The target is the preprotein translocase SecA from Actinomycetes, possibly a single domain of it: MRDPEKNHLRWVMDHPEEKLLDALARLHAAGTSSLGEGTRLVGSFRAHGLVVPVWDLPSGMGADDVAKPAAAFAERLATALATDAPLTPEERRARGGLTNRQVTLS

The starting binder is a nanobody: DVQLQASGGGSVQAGGSLRLSCVASQNIPPGSVLGWYRQVPGSQRERVALIYLDRPQYAGSVEGRFTISRDNAKNSIYLQMNNLKPEDSAVYYCRAVTDDIYWGQGTQVTVSS

Here is the predicted structure of the unmutated complex.
């Protein structure tokens, strides 16, 4: 099934699944998980043993529009991946939301 | 856009201390990565310290001597540099990673023997 009015970005990330999900949760709980204005991290799915986070993008937005925010996101993600502290309650809620969402892709 | 202004550099003898400050032009979101980098002529900028959600990370060469901190009310980040060595001489830059990557202008630190 296809939804031509939805625009999604999927980013295959080569990181250990549990550490990646924790890092995404930290960024999401802190309100810093977007790839720029109008975008939203909506969830993740698993493909071939890798976690694939998914963002909603505004209609007409393409890869070039997110290049700078994605570079900044990669830096925040790397820092969050280096964090070994236990998740806070807010971060645990965010992690649950990221792993329990159904993401319809067209 | 976020503008960052670094200050507090100067000259000091080995074993001395300096405190660098970096003020942002606007509020920095709590989940931002804030840090200090340094550069000597002819080399790439090297990471000195980062702070993320009140958790600092340091380069091995400065651990135990330098302390990064932030003051959210003042939109500021700091680098306390103790027991300074000649190899710490460099231009120091603050950096903020928010929705984009922002750099401050440098402040010179010179440590004499």
């Amino acid at each position: 099934m296809r939804d031509p009015e939805k625009n999604h970005l999927r980013w295959v990330m080569d990181h250990p699944e549990e550490k990646l999900l924790d890092a995404l949760a930290r960024l999401h709980a802190a309100g810093t998980s977007s790839l720029g204005e109008g975008t939203r991290l909506v969830g993740s799915f698993r493909a071939h043993g890798l976690v694939v986070p998914v963002w909603d993008l505004p209609s007409g937005m393409g890869a070039d529009d997110v290049a700078k925010p994605a570079a900044a996101f990669a830096e925040r993600l790397a820092t969050a991946l280096a964090t070994d502290a236990p998740l806070t309650p807010e971060e645990r809620r965010a992690r649950g939301g990221l792993t329990n969402r159904q993401v319809t892709l067209s | 856009d976020v503008q960052l202004q670094a200050s507090g550099g100067g000259s000091v003898q080995a074993g001395g201390s300096l405190r660098l400050s970096c003020v942002a032009s606007q509020n920095i979101p709590p989940g931002s990565v804030l840090g200090w980098y340094r550069q000597v002529p002819g080399s790439q900028r090297e990471r000195v310290a980062l702070i993320y959600l009140d958790r600092p990370q340091y380069a091995g060469s400065v651990e135990g001597r330098f302390t990064i901190s932030r003051d959210n009310a003042k939109n500021s980040i700091y680098l306390q540099m103790n027991n300074l060595k000649p190899e710490d001489s460099a231009v120091y830059y603050c950096r903020a990673v928010t929705d984009d990557i922002y750099w401050g202008q440098g402040t010179q630190v010179t440590v004499s023997s």

The site centers on a target helix running from Lys68 to Ala82, with a second helix bearing Arg26, Leu27 and Ala30, and neighboring loops. The nanobody meets it with all three CDR loops. Residues are numbered sequentially along each chain, not by an antibody scheme. Every structure and binding outcome here is a computer prediction, not a measurement. Each candidate is made from the best design so far, the incumbent, and compared with it.

What does G31Y do in CDR1, where the binder's glycine grazes target Ala30, Thr32 and Arg76?

Result: The calculation strongly disfavors it and finds no reliable binding pose. The ring may not fit, or the loop may need a backbone shape that only glycine adopts easily.

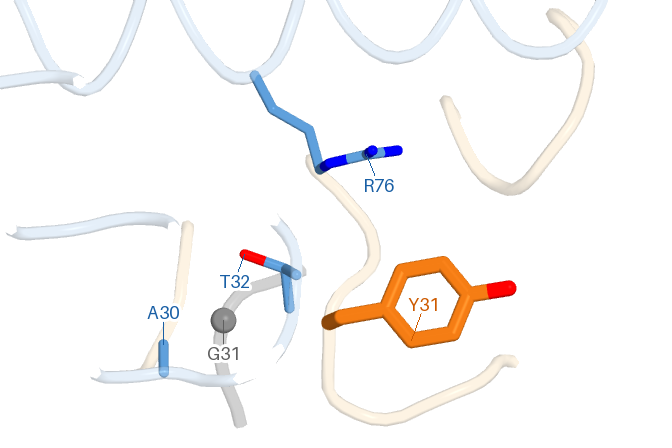
G31Y near target Ala30, Thr32 and Arg76, with the old side chain gray, the new one orange and target residues blue. Throughout, dashed lines are the polar contacts of just the one model drawn; a bond that most other predictions lack is treated as absent in the text.

What about Q57K in CDR2, where the glutamine only brushes target Thr79 and Ala82?

Result: This candidate is favored and becomes the incumbent. Lys57 hydrogen-bonds to the backbone of target Ala82, plausibly because its long, flexible chain can reach a carbonyl at the helix end. Elsewhere, binder Asp100 settles against target Lys68, while binder Tyr52 loses target Leu27.

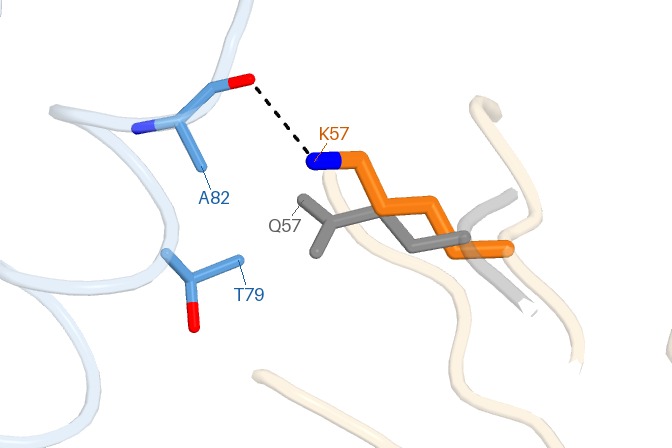
Q57K beside target Thr79 and Ala82.

How does G31Y+I101K fare, changing that glycine along with a CDR3 isoleucine that rests on target Ala72?

Result: It is heavily disfavored, with no dependable pose. G31Y did the same alone, so we learn little about Lys101.

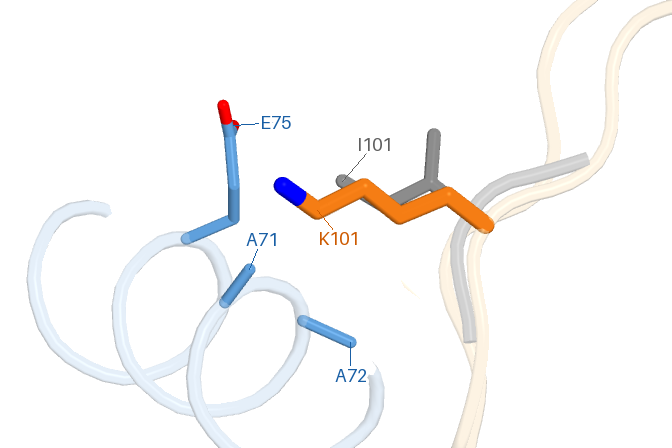
I101K, overlaid on the earlier pose, near target Ala71, Ala72 and Glu75.

Where does G31T+K57Q lead, putting threonine at the glycine and replacing the lysine bonded to target Ala82?

Result: The calculation disfavors it by a wide margin and cannot place the binder with confidence. The starting design docked with Gln57, so Thr31 is the likely cause, although it is much smaller than tyrosine.

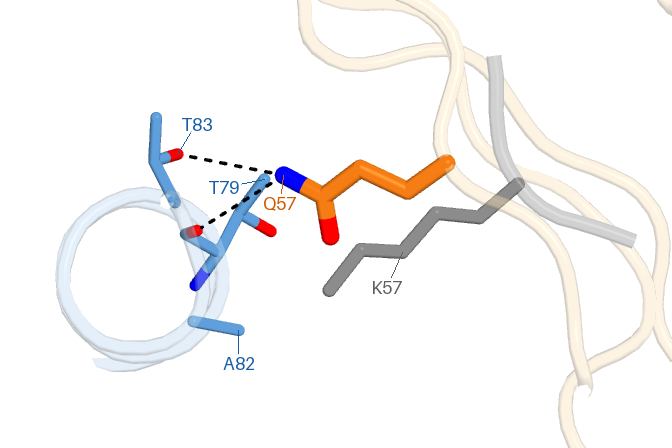
K57Q near target Thr79, Ala82 and Thr83.

What follows from Y52S+D100N, when the CDR2 tyrosine lies on target Thr79 and Ala80 and the CDR3 aspartate on Lys68?

Result: The calculation is about indifferent, and the incumbent stays. Ser52 keeps only Thr79, Asn100 skims Lys68 and Ala72, and binder Lys57 loses its hydrogen bond. New packing by binder Pro29, Leu53 and Arg55, on target Thr32, Arg26 and Thr83 respectively, may compensate.

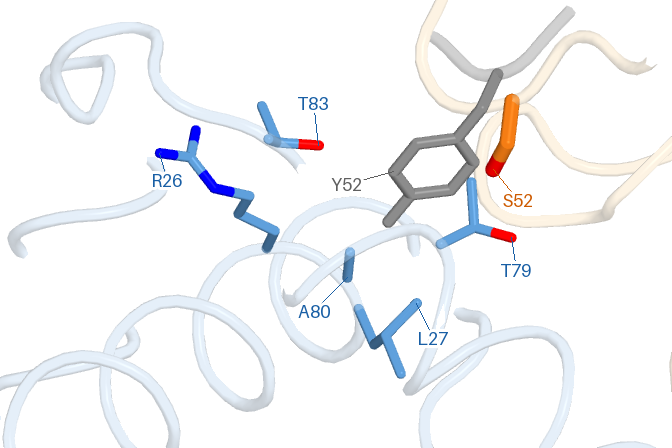
Y52S among target Leu27, Thr79 and Ala80.

What of G31L+L53R+D100N? The glycine lies by target Ala30, the CDR2 leucine grazes Ala30 and Glu91, and the aspartate meets Lys68.

Result: The trio is strongly disfavored and yields no credible pose. Losing binder Gly31 could be enough to explain this, which leaves Arg53 unjudged.

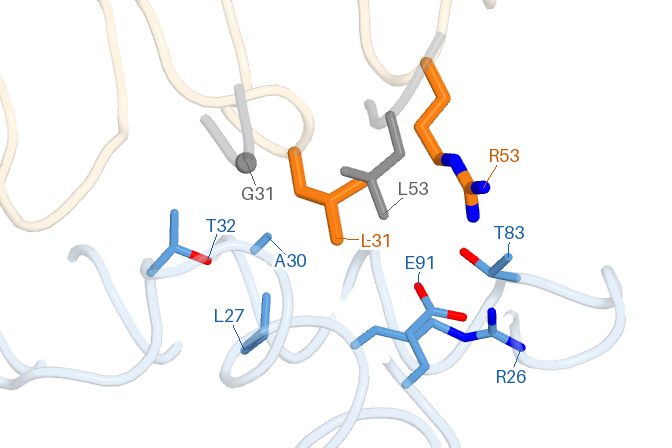
G31L and L53R near target Arg26, Ala30, Thr32 and Glu91.

How does Y52F+D99Y compare? The tyrosine rests on target Thr79 and Ala80, while the CDR3 aspartate lightly touches Lys68, Pro69, Ala72 and Arg76.

Result: Strongly favored by the calculation, this pair becomes the incumbent. Phe52 adds target Leu27 to its contacts, a patch that probably suits a nonpolar ring. Tyr99 reaches a target loop, packing on Ser34 and Gly36 and hydrogen-bonding to the backbone of the target's Gly31. The gain comes even though binder Arg55 now sits near the like-charged target Arg26, and neither edit can take sole credit.

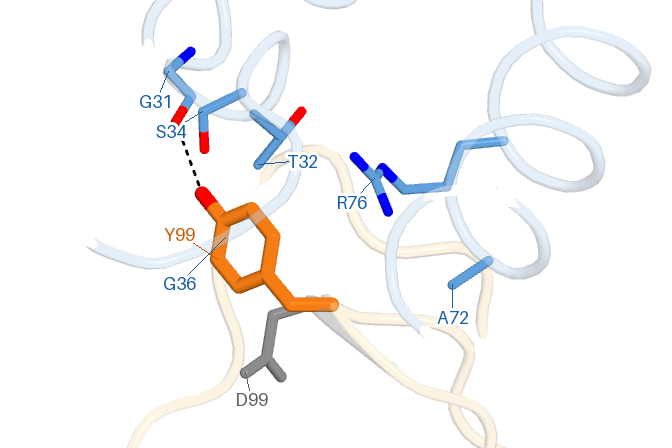
D99Y with target Gly31, Ser34 and Gly36.

What happens with F52Y+Y99N, which alters the ring on target Leu27, Thr79 and Ala80 and the ring on the Ser34 loop?

Result: The calculation sharply disfavors it. Tyr52 lets go of Leu27, Asn99 only skims the helix as aspartate did, and binder Asp100 leaves target Lys68. The contacts gained with the previous pair evidently matter, though their shares remain unresolved.

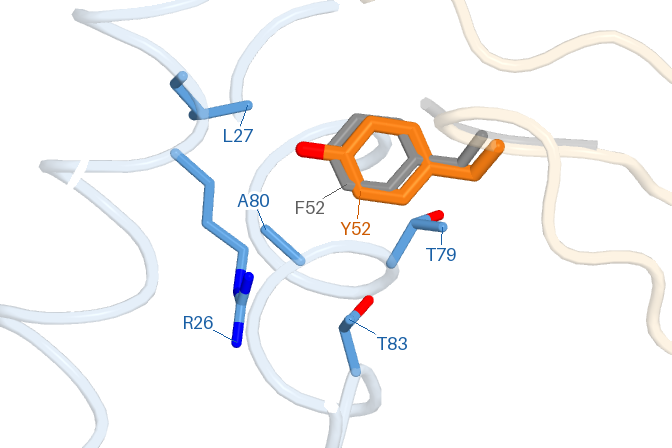
F52Y near target Leu27, Thr79 and Ala80.

How is P30E+R95V+Y99I received? The CDR1 proline brushes target Ala30, the CDR3 arginine forms a salt bridge with Glu75, and the tyrosine holds the Ser34 loop.

Result: It is heavily disfavored, and no trustworthy pose emerges. Valine cannot form the salt bridge and isoleucine lacks tyrosine's reach and hydroxyl, but any of the edits could contribute.

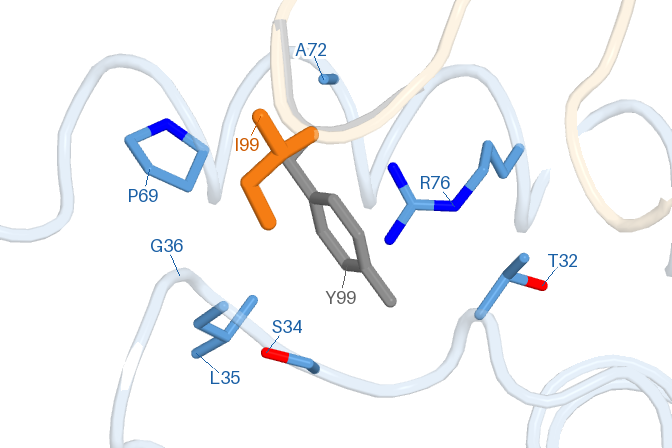
Y99I near target Ser34, Gly36 and Arg76.

And L50V+F52E+D100A? The CDR2 leucine grazes target Thr79, the phenylalanine covers Leu27, Thr79 and Ala80, and the aspartate lies against Lys68.

Result: This candidate is disfavored by a large margin and has no convincing pose. A charged glutamate on a mostly nonpolar patch is a plausible cause, though it is not tested alone.

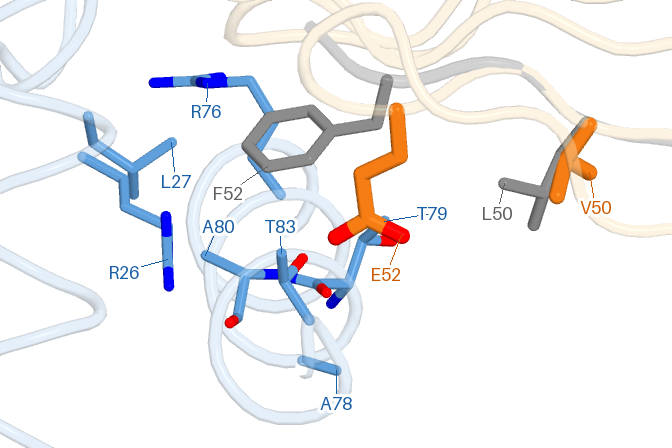
F52E and L50V, overlaid on the earlier pose, near target Leu27, Thr79 and Ala80.

What comes of R55P+K57E+V97H? The CDR2 arginine rests on target Thr83 near Arg26, the lysine bonds to Ala82, and the CDR3 valine sits on Ala72 and Glu75.

Result: The calculation strongly disfavors the set and settles on no clear pose. Proline may distort CDR2, glutamate cannot donate the lysine's hydrogen bond, and histidine may crowd the helix. These explanations cannot be separated.

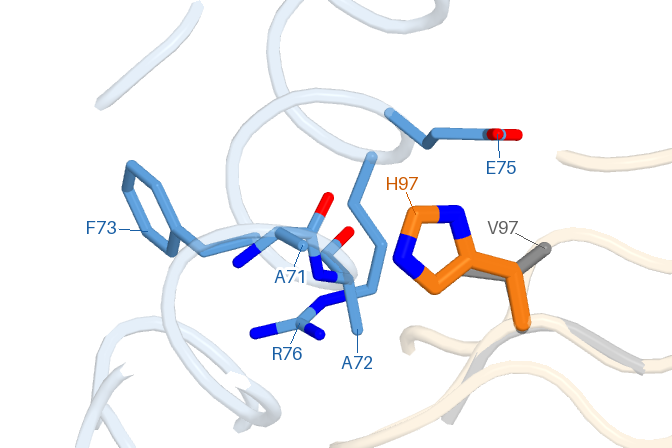
V97H, overlaid on the earlier pose, near target Ala72, Glu75 and Arg76.

What does D100S do by itself, replacing the aspartate that lies against target Lys68?

Result: It is neither favored nor disfavored to any real degree, and the incumbent stands. Ser100 merely brushes target Ala72, so the Lys68 contact seems to be worth little, despite the opposite charges.

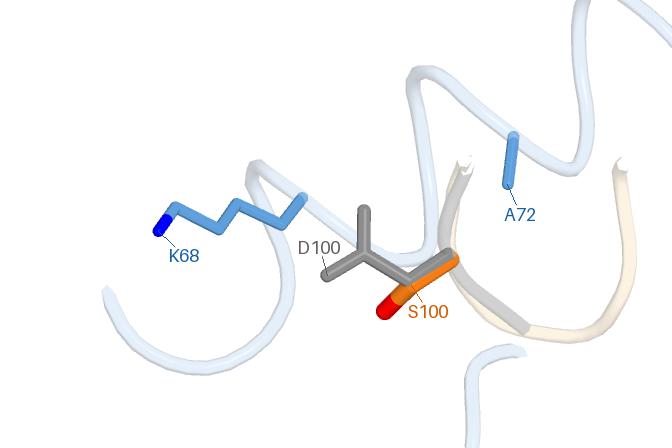
D100S near target Lys68 and Ala72.

How about G31A+F52N+T98S? The glycine lies close to target Ala30 and Thr32, the phenylalanine covers the Leu27 patch, and the CDR3 threonine has a backbone hydrogen bond to Arg76.

Result: Heavily disfavored, it gives no reliable pose. Even alanine may be too much at binder position 31, but the loss of the Phe52 ring and the change at 98 cloud that reading.

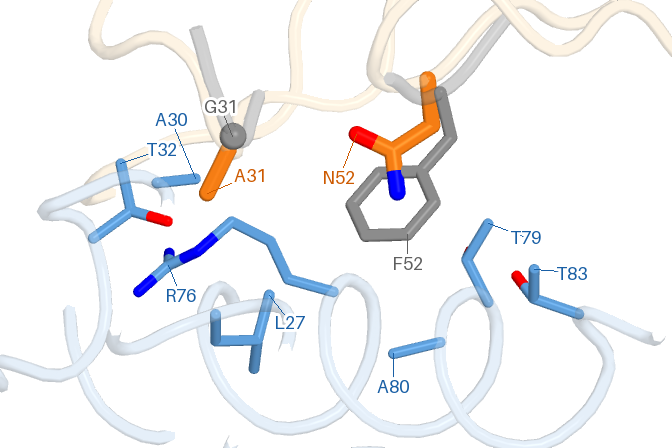
F52N and G31A, overlaid on the earlier pose, near target Leu27, Ala30, Thr32 and Thr79.

Where does D100A+I101L land, given that these residues contact target Lys68 and Ala72 respectively?

Result: The calculation rates it about level with the incumbent, which remains. Ala100 only grazes Ala72, while Leu101 packs there as isoleucine did. A similar nonpolar side chain apparently serves at 101, and the aspartate again looks dispensable.

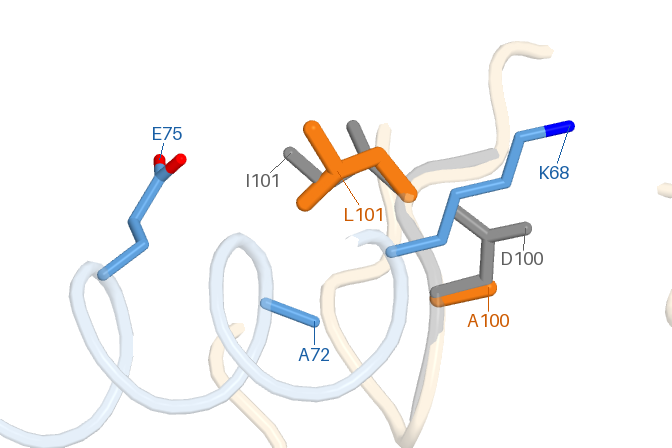
I101L and D100A near target Lys68, Ala72 and Glu75.

What is the effect of V33Y, where the CDR1 valine nestles against target Arg76 and Thr79?

Result: This single edit is strongly disfavored, and the binder can no longer be placed reliably. Valine sits directly on the central helix, where there is probably no room for a tyrosine ring.

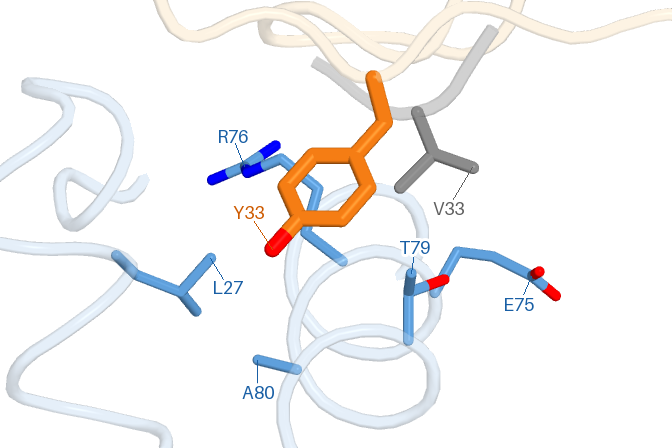
V33Y near target Arg76, Thr79 and Ala80.

What does R95L tell us about the arginine paired with target Glu75?

Result: The calculation disfavors it by a wide margin. Leu95 makes no lasting target contact, and binder Tyr99 slips off target Gly36. Binder Gly31 gains a backbone hydrogen bond to target Thr32 and binder Val97 packs on Arg76, but these do not compensate. With only one edit, this is good evidence that the salt bridge matters to predicted binding.

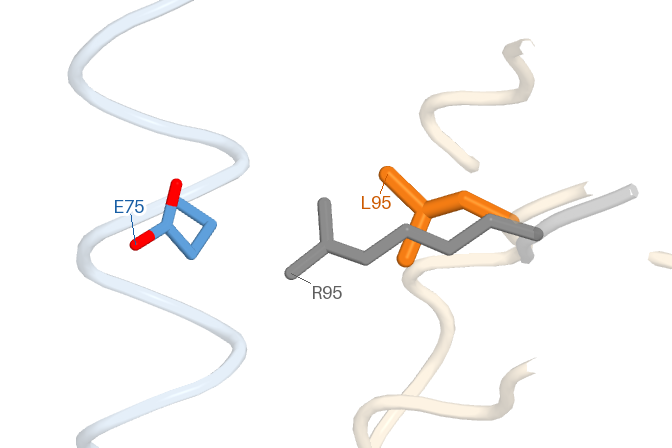
R95L opposite target Glu75.

How does P30I+L53N+I101V perform? The proline brushes target Ala30, the leucine grazes Arg26, Ala30 and Glu91, and the isoleucine rests on Ala72.

Result: It is disfavored, though less severely. Ile30 has no stable contact, Asn53 keeps the same light touches, and Val101 gives up Ala72 and only skims Glu75. Lost packing or a looser CDR1 may outweigh the backbone hydrogen bond that binder Gly31 gains to target Thr32.

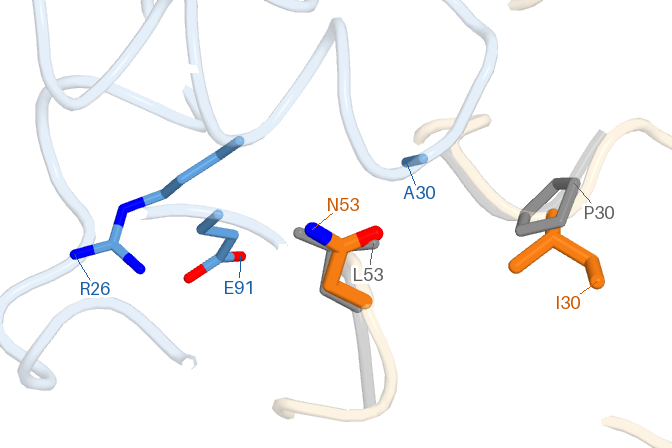
L53N and P30I near target Arg26, Ala30 and Glu91.

What about I28L+S32T+T98W? In CDR1 the isoleucine has no regular target contact and the serine grazes target Arg76, while the CDR3 threonine bonds to Arg76 through its backbone.

Result: The calculation favors this candidate, and it becomes the incumbent. Leu28 stays clear of the target, binder Thr32 brushes the target's Thr32, and Trp98 keeps the backbone bond. Binder Gly31 now hydrogen-bonds through its backbone to target Ala30 and Thr32, and binder Val97 packs on Arg76, although Tyr99 loses its hydrogen bond. The loops may sit more snugly, but the contacts do not reveal which edit is responsible.

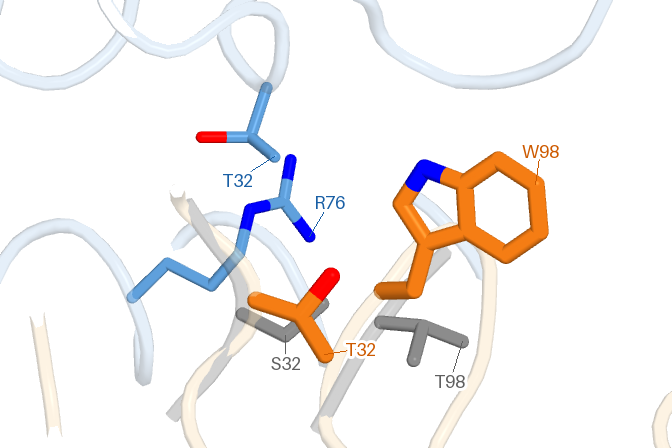
T98W and S32T near target Thr32 and Arg76.

That design is the best overall. It carries I28L+S32T+Y52F+Q57K+T98W+D99Y, has a confidently modelled interface, and is strongly favored over the start: DVQLQASGGGSVQAGGSLRLSCVASQNLPPGTVLGWYRQVPGSQRERVALIFLDRPKYAGSVEGRFTISRDNAKNSIYLQMNNLKPEDSAVYYCRAVWYDIYWGQGTQVTVSS

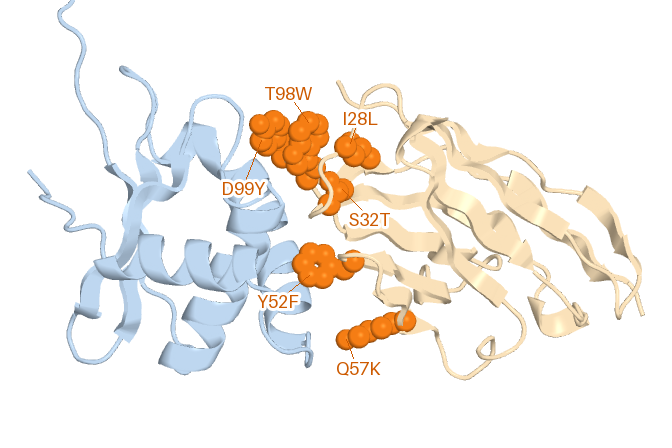
The final complex, with the target pale blue, the binder pale orange and side chains that differ from the start as orange spheres.

So what does this target want from a binder? Along its central helix, the predictions favor Arg95 paired with target Glu75, compact Val33 and Val97 against the stretch from Ala72 to Thr79, and isoleucine or leucine at 101 on Ala72. Position 98 holds target Arg76 through its backbone, with either threonine or tryptophan. In CDR1 they favor glycine at 31, close against target Ala30 and Thr32.

They also favor two aromatic residues, tested as a pair: Phe52 on target Leu27, Thr79 and Ala80, and Tyr99 on the target loop, where it finishes against Gly36 and Glu37. Lysine is preferred to glutamine at 57, although its bond to target Ala82 is not among the final design's main contacts. Position 100 tolerates several small residues.

The clearest things to avoid, by these predictions, are replacing the binder's Gly31, putting a large ring at 33 and removing the positive charge at 95. A negative charge at 52 and smaller residues at 99 also look unpromising, though that evidence comes only from combined edits.